The target is the B12-binding domain-containing protein from Desulfosporosinus.

Target sequence: MSNYYEEISQNVITGQLDRVTQLTQQAIDAGNDPVEIINQGLILGMSVVGARFKSGQMFVPEVLMSARSMTAGMDMVKPLILSEDIPS

Starting nanobody, numbered sequentially along the chain: QVQLVESGGGLVQAEGSLRLSCLVSGDVGSILLIGWYRQAPGKQREFVARILIMDLIDYADSVRGRFTISKDNSKKTLYLQMGSLQPEDTAVYYCRLESRGDYWGQGTQVTVSS

All structures and binding outcomes described here are computed, not measured.

What happens with L32G and I57M, when the binder's Leu32 in CDR1 rests on target Ala67 and Arg68, and its Ile57 in CDR2 grazes target Phe53? Predicted affinity falls sharply, so the starting design remains the parent sequence. No reliable pose emerges. Glycine may remove useful packing and loosen the loop, although either mutation could be responsible.

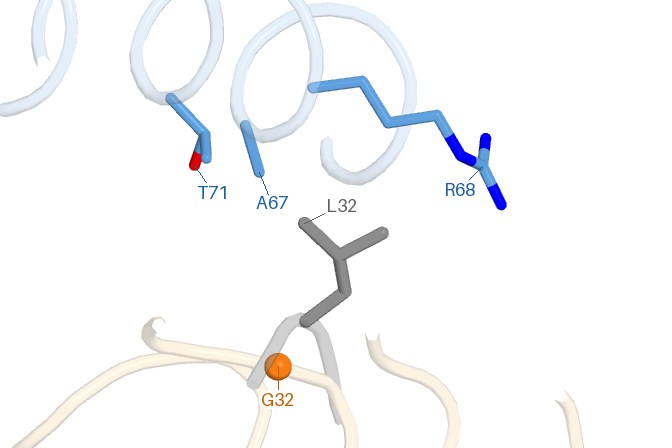
L32G overlaid on the parent pose, with the old side chain gray, the new residue orange, and target Ala67, Arg68 and Thr71 blue. Only one of the repeated predictions is pictured each time, with dashes for its possible hydrogen bonds; the text goes by what most predictions agree on, which may be fewer bonds.

How do L56I and I57P fare, replacing a leucine that lies against target Gly50 and Phe53 and an isoleucine that brushes Phe53? The modelled interface deteriorates badly, and the binder cannot be placed with confidence. Proline restricts the backbone and lacks an amide hydrogen, so it may distort CDR2.

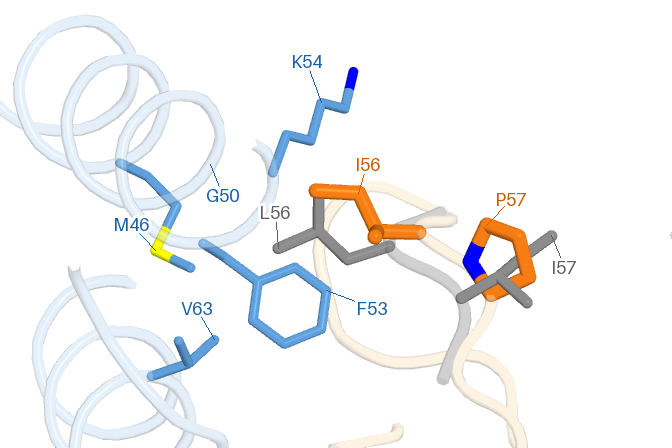
L56I and I57P overlaid on the parent pose near target Gly50, Phe53 and Val63.

What about S30N and L52I, where binder Ser30 skims target Thr71 and Asp75, and binder Leu52 sits against target Val60? Predicted affinity rises, and this variant becomes the parent sequence. Asn30 hydrogen-bonds to target Asp75 and Lys78, while Ile52 settles on target Leu64 and binder Arg50 loses its packing on Val60. Asparagine's longer amide side chain plausibly reaches polar partners that serine cannot, but the two contributions are not separated.

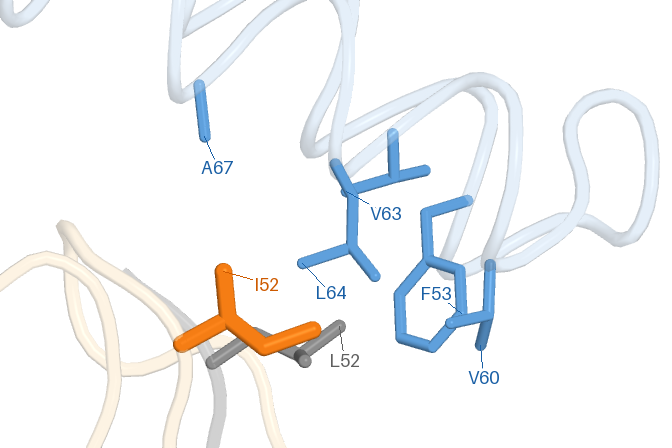
L52I with target Val60, Val63 and Leu64.

Binder Leu32 lies on target Ala67 and Arg68, and binder Arg50 now only grazes target Val60 and Leu64, so what do L32M and R50K do? Predicted affinity is far lower than for the parent sequence. There is no dependable pose, and the contacts do not explain why two conservative mutations cost so much.

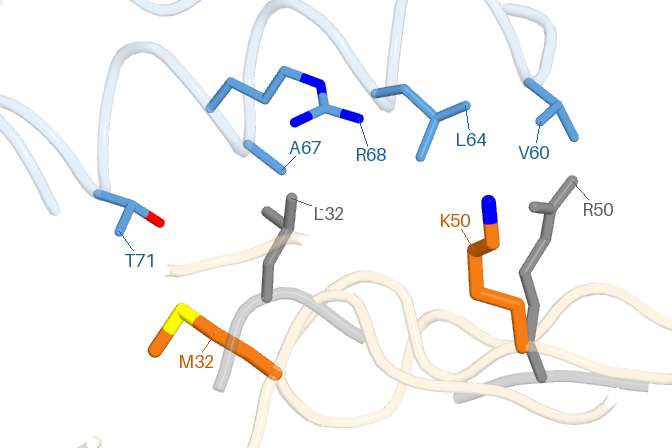
L32M and R50K with target Val60, Leu64, Ala67 and Arg68.

What follows from L32K and L56I, which replace one leucine on target Ala67 and Arg68 and another on target Gly50 and Phe53? Predicted affinity falls. In a shifted pose, Lys32 meets target Thr71 and approaches target Lys78, while Ile56 contacts target Phe53 and Val63. Binder Leu33 moves onto target Ala67, Arg68 and Thr71, and binder Asn30 loses its hydrogen bond to target Asp75. A charge probably suits the leucine's site poorly, and the two lysines may repel each other.

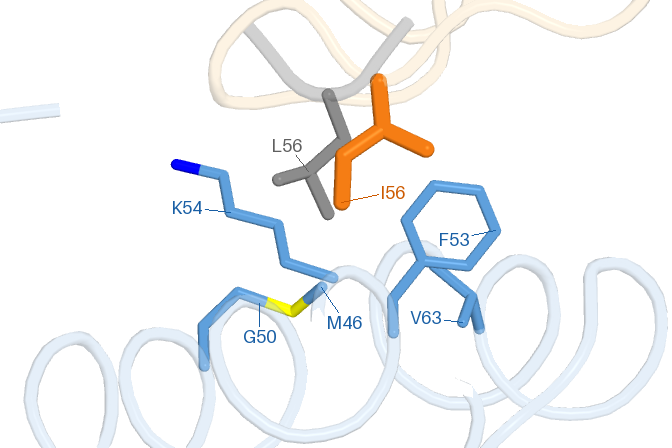
L56I with target Gly50, Phe53 and Val63.

How does CDR3 respond to E98V and R100T, given that its Glu98 lightly touches target Arg68 and its Arg100 lies against target Asp75 in a salt bridge? The modelled interface deteriorates severely, leaving no trustworthy pose. Both mutations remove a charge that complements the target, which is a likely cause.

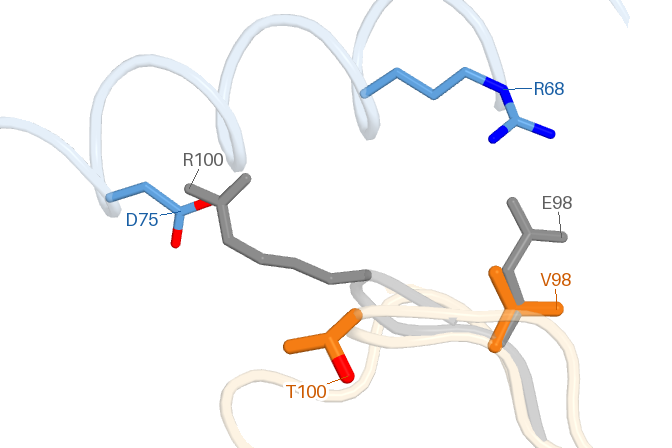
E98V and R100T overlaid on the parent pose near target Arg68 and Asp75.

What if I53V shortens the side chain touching target Met46, Ala67 and Met70, while I57P replaces the one brushing target Phe53? Predicted affinity falls steeply, and no convincing complex forms in the model. This is the second poor variant containing Pro57, which casts suspicion on its backbone constraint.

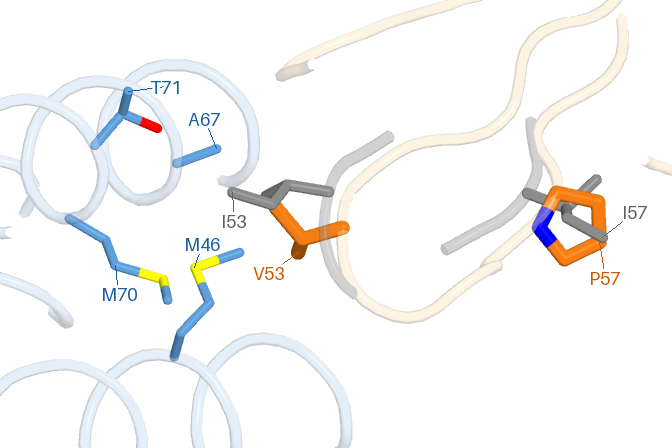
I53V and I57P overlaid on the parent pose near target Met46, Ala67 and Met70.

Do L33F and I57M matter, when binder Leu33 and Ile57 make only glancing contact with target Leu64 and Phe53, respectively? Predicted affinity is much lower. The new side chains keep the same faint contacts, so these offer no explanation. One of the original residues may help to shape the binder's loops.

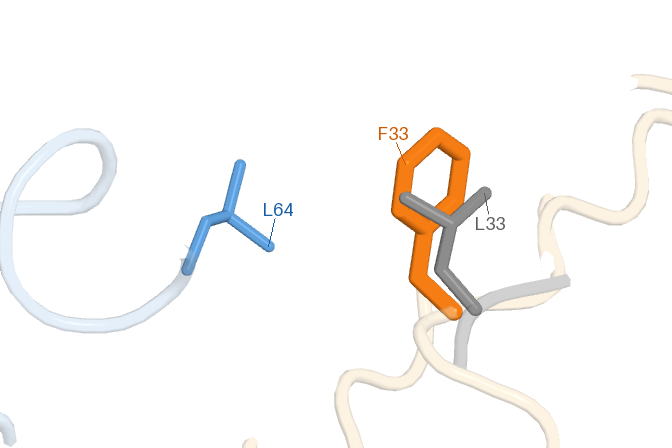
L33F beside target Leu64.

What comes of L32Y and I52V, enlarging the residue on target Ala67 and Arg68 and trimming the one on target Leu64? The modelled interface deteriorates greatly, with the binder's placement left uncertain. A rigid tyrosine ring may crowd the target helix, and valine may leave a gap over Leu64.

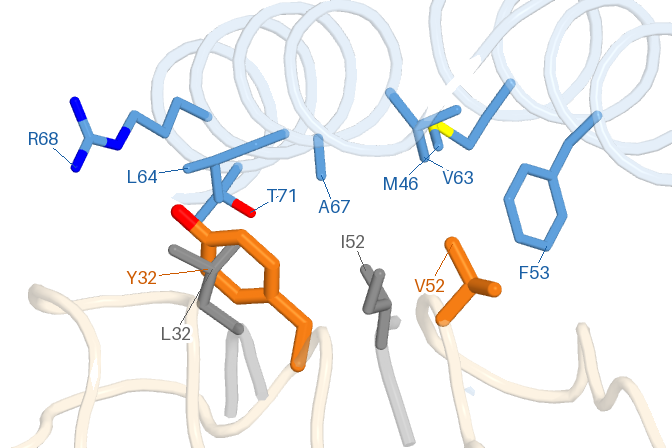
L32Y and I52V with target Leu64, Ala67 and Arg68.

How do I53V and L56I behave together, with binder Ile53 on target Met46, Ala67 and Met70, and binder Leu56 on target Gly50 and Phe53? Predicted affinity is higher, and both mutations join the parent sequence. Val53 retains Met46 and Ala67, while Ile56 keeps both of leucine's partners and adds target Val63. Branching nearer the backbone may fit this hydrophobic patch better. Each mutation appeared earlier alongside I57P, which strengthens the inference that proline caused those losses.

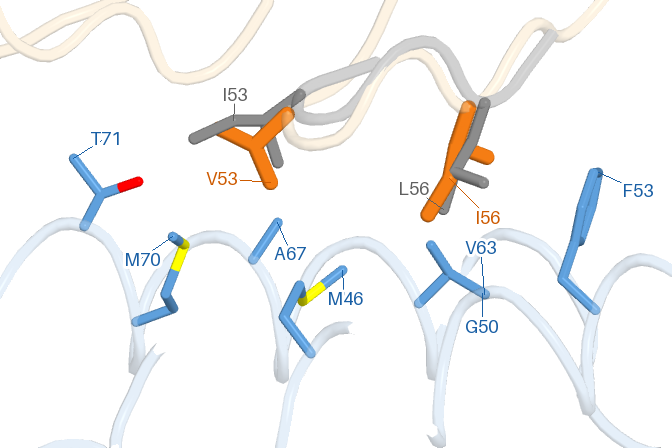
I53V and L56I with target Met46, Phe53, Val63 and Ala67.

What is the effect of L32M and I57E, at the leucine on target Ala67 and Arg68 and the isoleucine grazing target Phe53? Predicted affinity falls far below that of the new parent sequence. The pose shifts, with Met32 on target Met70, binder Leu33 on target Ala67, Arg68 and Thr71, and Glu57 without a lasting partner. Binder Asn30 loses its hydrogen bond to target Asp75, and binder Val53 and Ile56 leave target Ala67 and Val63, respectively. Every variant altering Ile57 has fared poorly, suggesting a structural role, although none changes it alone.

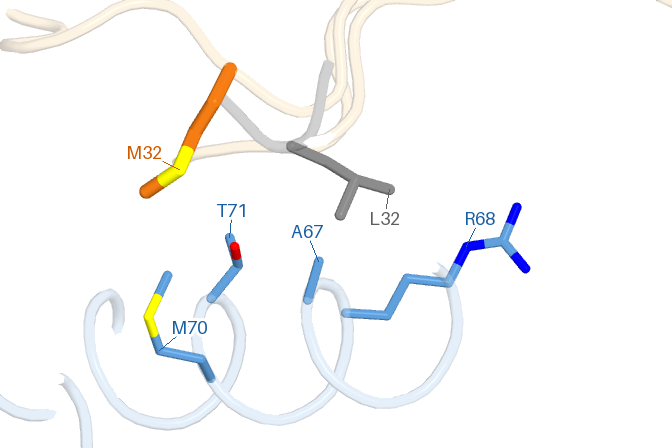
L32M with target Ala67, Arg68, Met70 and Thr71.

Where do L32F and D58T lead, given that binder Leu32 covers target Ala67 and Arg68 and binder Asp58 leans on target Val60? Predicted affinity is far lower, and the model finds no reliable pose. Phenylalanine may be too bulky, as suspected for tyrosine, though losing the aspartate could also matter.

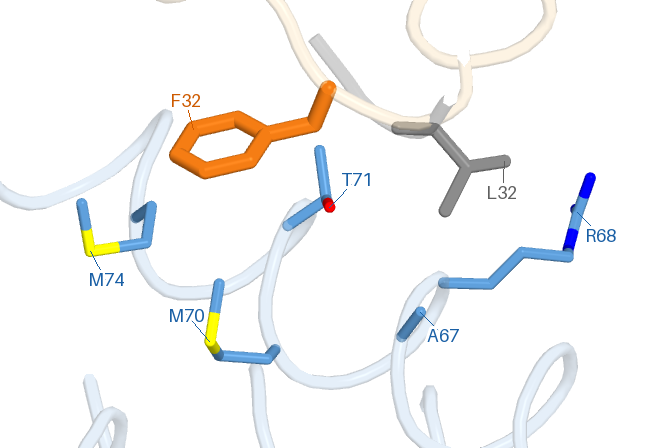
L32F with target Ala67, Arg68 and Thr71.

What happens when I52L restores leucine at the contact with target Leu64, and I56A shrinks the side chain on target Gly50, Phe53 and Val63? The modelled interface deteriorates sharply, and no clear binding mode remains. Leu52 was compatible with the starting pose, so the likelier cause is that alanine leaves a hydrophobic patch uncovered.

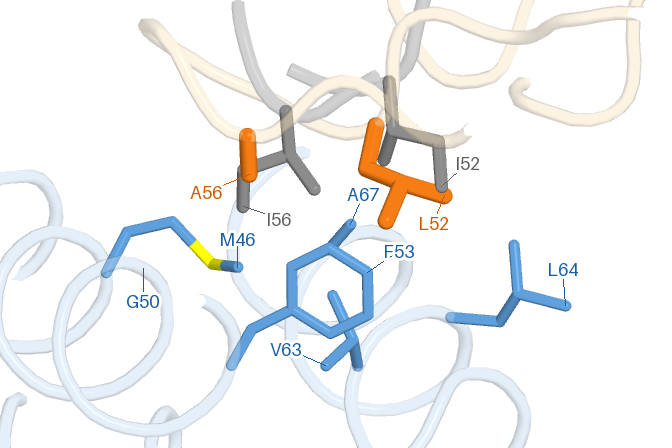
I52L and I56A with target Gly50, Phe53, Val63 and Leu64.

And what of I52Y and D58M, which put larger residues where the binder meets target Leu64 and Val60, respectively? Predicted affinity falls a long way, with no dependable pose to inspect. Tyrosine may not fit the space isoleucine occupies, and methionine removes a charge that the binder may need.

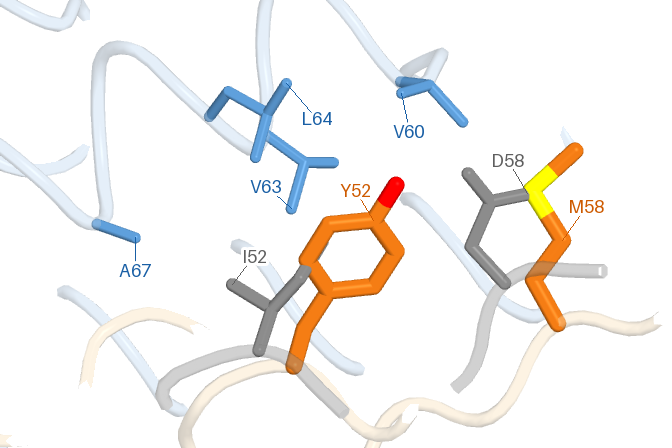
I52Y and D58M with target Val60, Val63 and Leu64.

How do the smaller side chains of L32V and I52S compare with leucine on target Ala67 and Arg68 and isoleucine on target Leu64? This variant's predicted affinity is much lower, and its pose is unresolved. Valine has less reach and serine is small and polar, so both probably give up hydrophobic packing along the helix.

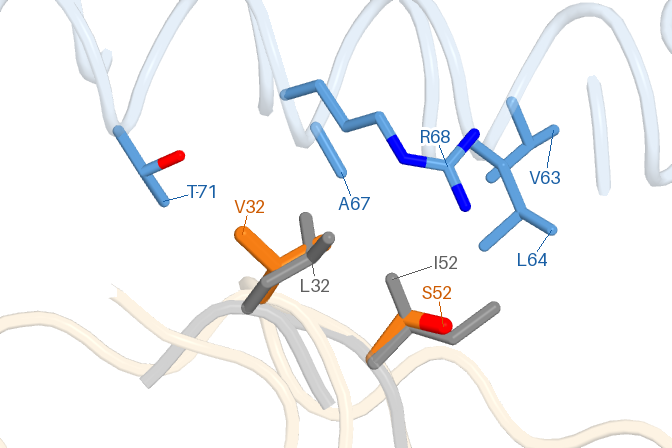
L32V and I52S with target Leu64, Ala67 and Arg68.

What do I56D and D58S do, when binder Ile56 spans target Gly50, Phe53 and Val63, and binder Asp58 touches target Val60? The modelled interface deteriorates severely, and the binder has no well-defined placement. Burying aspartate against a nonpolar patch would strip water from its charge without supplying a partner, a plausible reason for the loss.

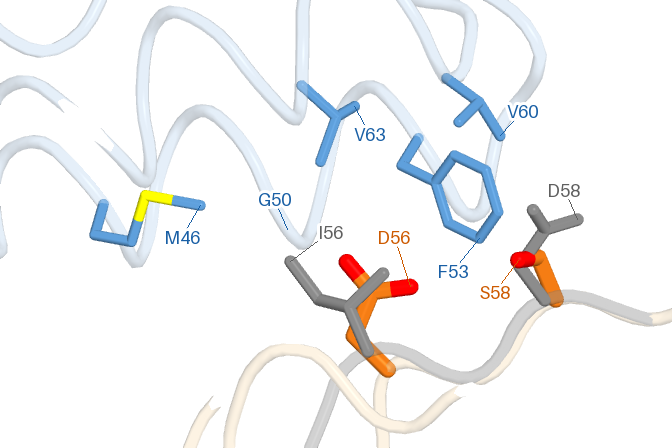
I56D and D58S overlaid on the parent pose near target Phe53, Val60 and Val63.

What changes with L33Y and E98M, where binder Leu33 skims target Leu64 and binder Glu98 now forms a salt bridge with target Arg68? Predicted affinity is about the same, and the parent sequence is kept. The binder adopts a different pose, in which Tyr33 lies on target Met70, Thr71 and Met74 and hydrogen-bonds to target Asp75. Met98 rests against target Met74 and Lys78. These contacts may compensate for the lost salt bridge, but say little about either mutation in the parent pose.

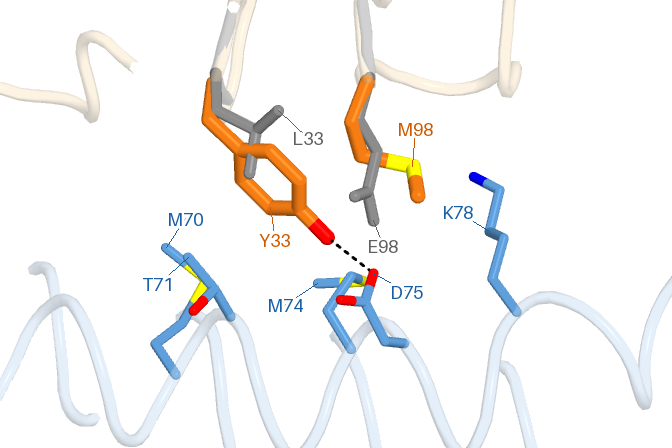
L33Y and E98M near target Met70, Met74, Asp75 and Lys78, with the parent binder overlaid on the new pose.

How does L32M fare with D102E, when binder Leu32 sits on target Ala67 and Arg68 and Asp102 in CDR3 has no persistent target contact? Predicted affinity rises, and both mutations are kept. Met32 holds leucine's partners and extends to target Thr71, binder Ile52 gains target Val63, and Glu102 still has no steady partner. Flexible methionine may follow the helix surface more closely, though an indirect effect of Glu102 cannot be excluded. The earlier losses with L32M therefore probably depended on its companions, R50K and I57E.

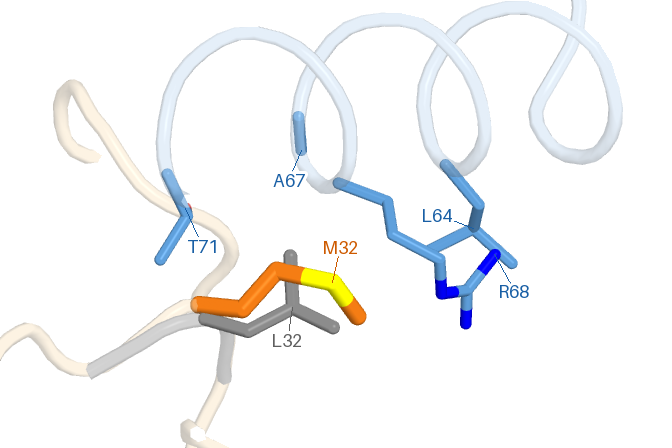
L32M with target Leu64, Ala67, Arg68 and Thr71.

The best design overall carries S30N, L32M, L52I, I53V, L56I and D102E, and its predicted affinity is far higher than the starting nanobody's, with a confidently modelled interface.

Final sequence: QVQLVESGGGLVQAEGSLRLSCLVSGDVGNIMLIGWYRQAPGKQREFVARIIVMDIIDYADSVRGRFTISKDNSKKTLYLQMGSLQPEDTAVYYCRLESRGEYWGQGTQVTVSS

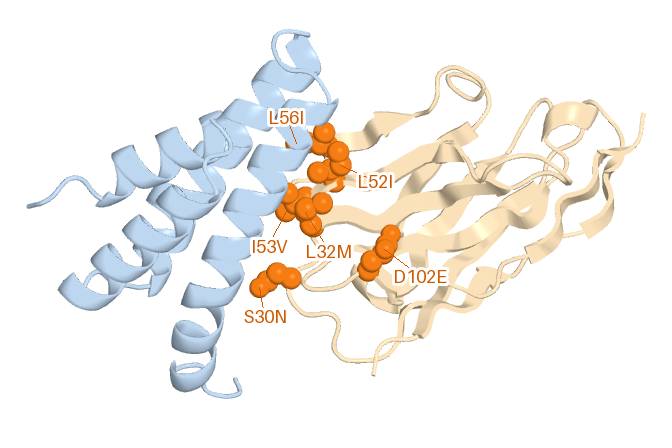
The whole final complex, with the target pale blue, the binder pale orange, and side chains that differ from the start as orange spheres.

Against this target's helical face, the predictions favor medium-sized, nonaromatic hydrophobic side chains. In CDR2, Ile52 covers target Val63 and Leu64, and Val53 meets target Met46, Ala67 and Met70. Binder Met54 lies on target Ile43, Met46 and Ser47, and binder Ile56 on target Gly50, Phe53 and Val63. In CDR1, a flexible Met32 spans target Ala67, Arg68 and Thr71.

Around this core, the predictions favor complementary polar groups. Binder Asn30 hydrogen-bonds to target Asp75 and Lys78, while binder Glu98 and Arg100 form salt bridges with target Arg68 and Asp75, respectively. They also favor retaining binder Asp58 against target Val60, and leaving binder Arg50 and Ile57 alone despite their sparse contacts.

The changes to avoid in the binder appear to be charged or very small residues at positions 32, 52 and 56, aromatic rings at 32 and 52, and proline at 57. Because every variant pairs two mutations, each of these preferences remains an inference.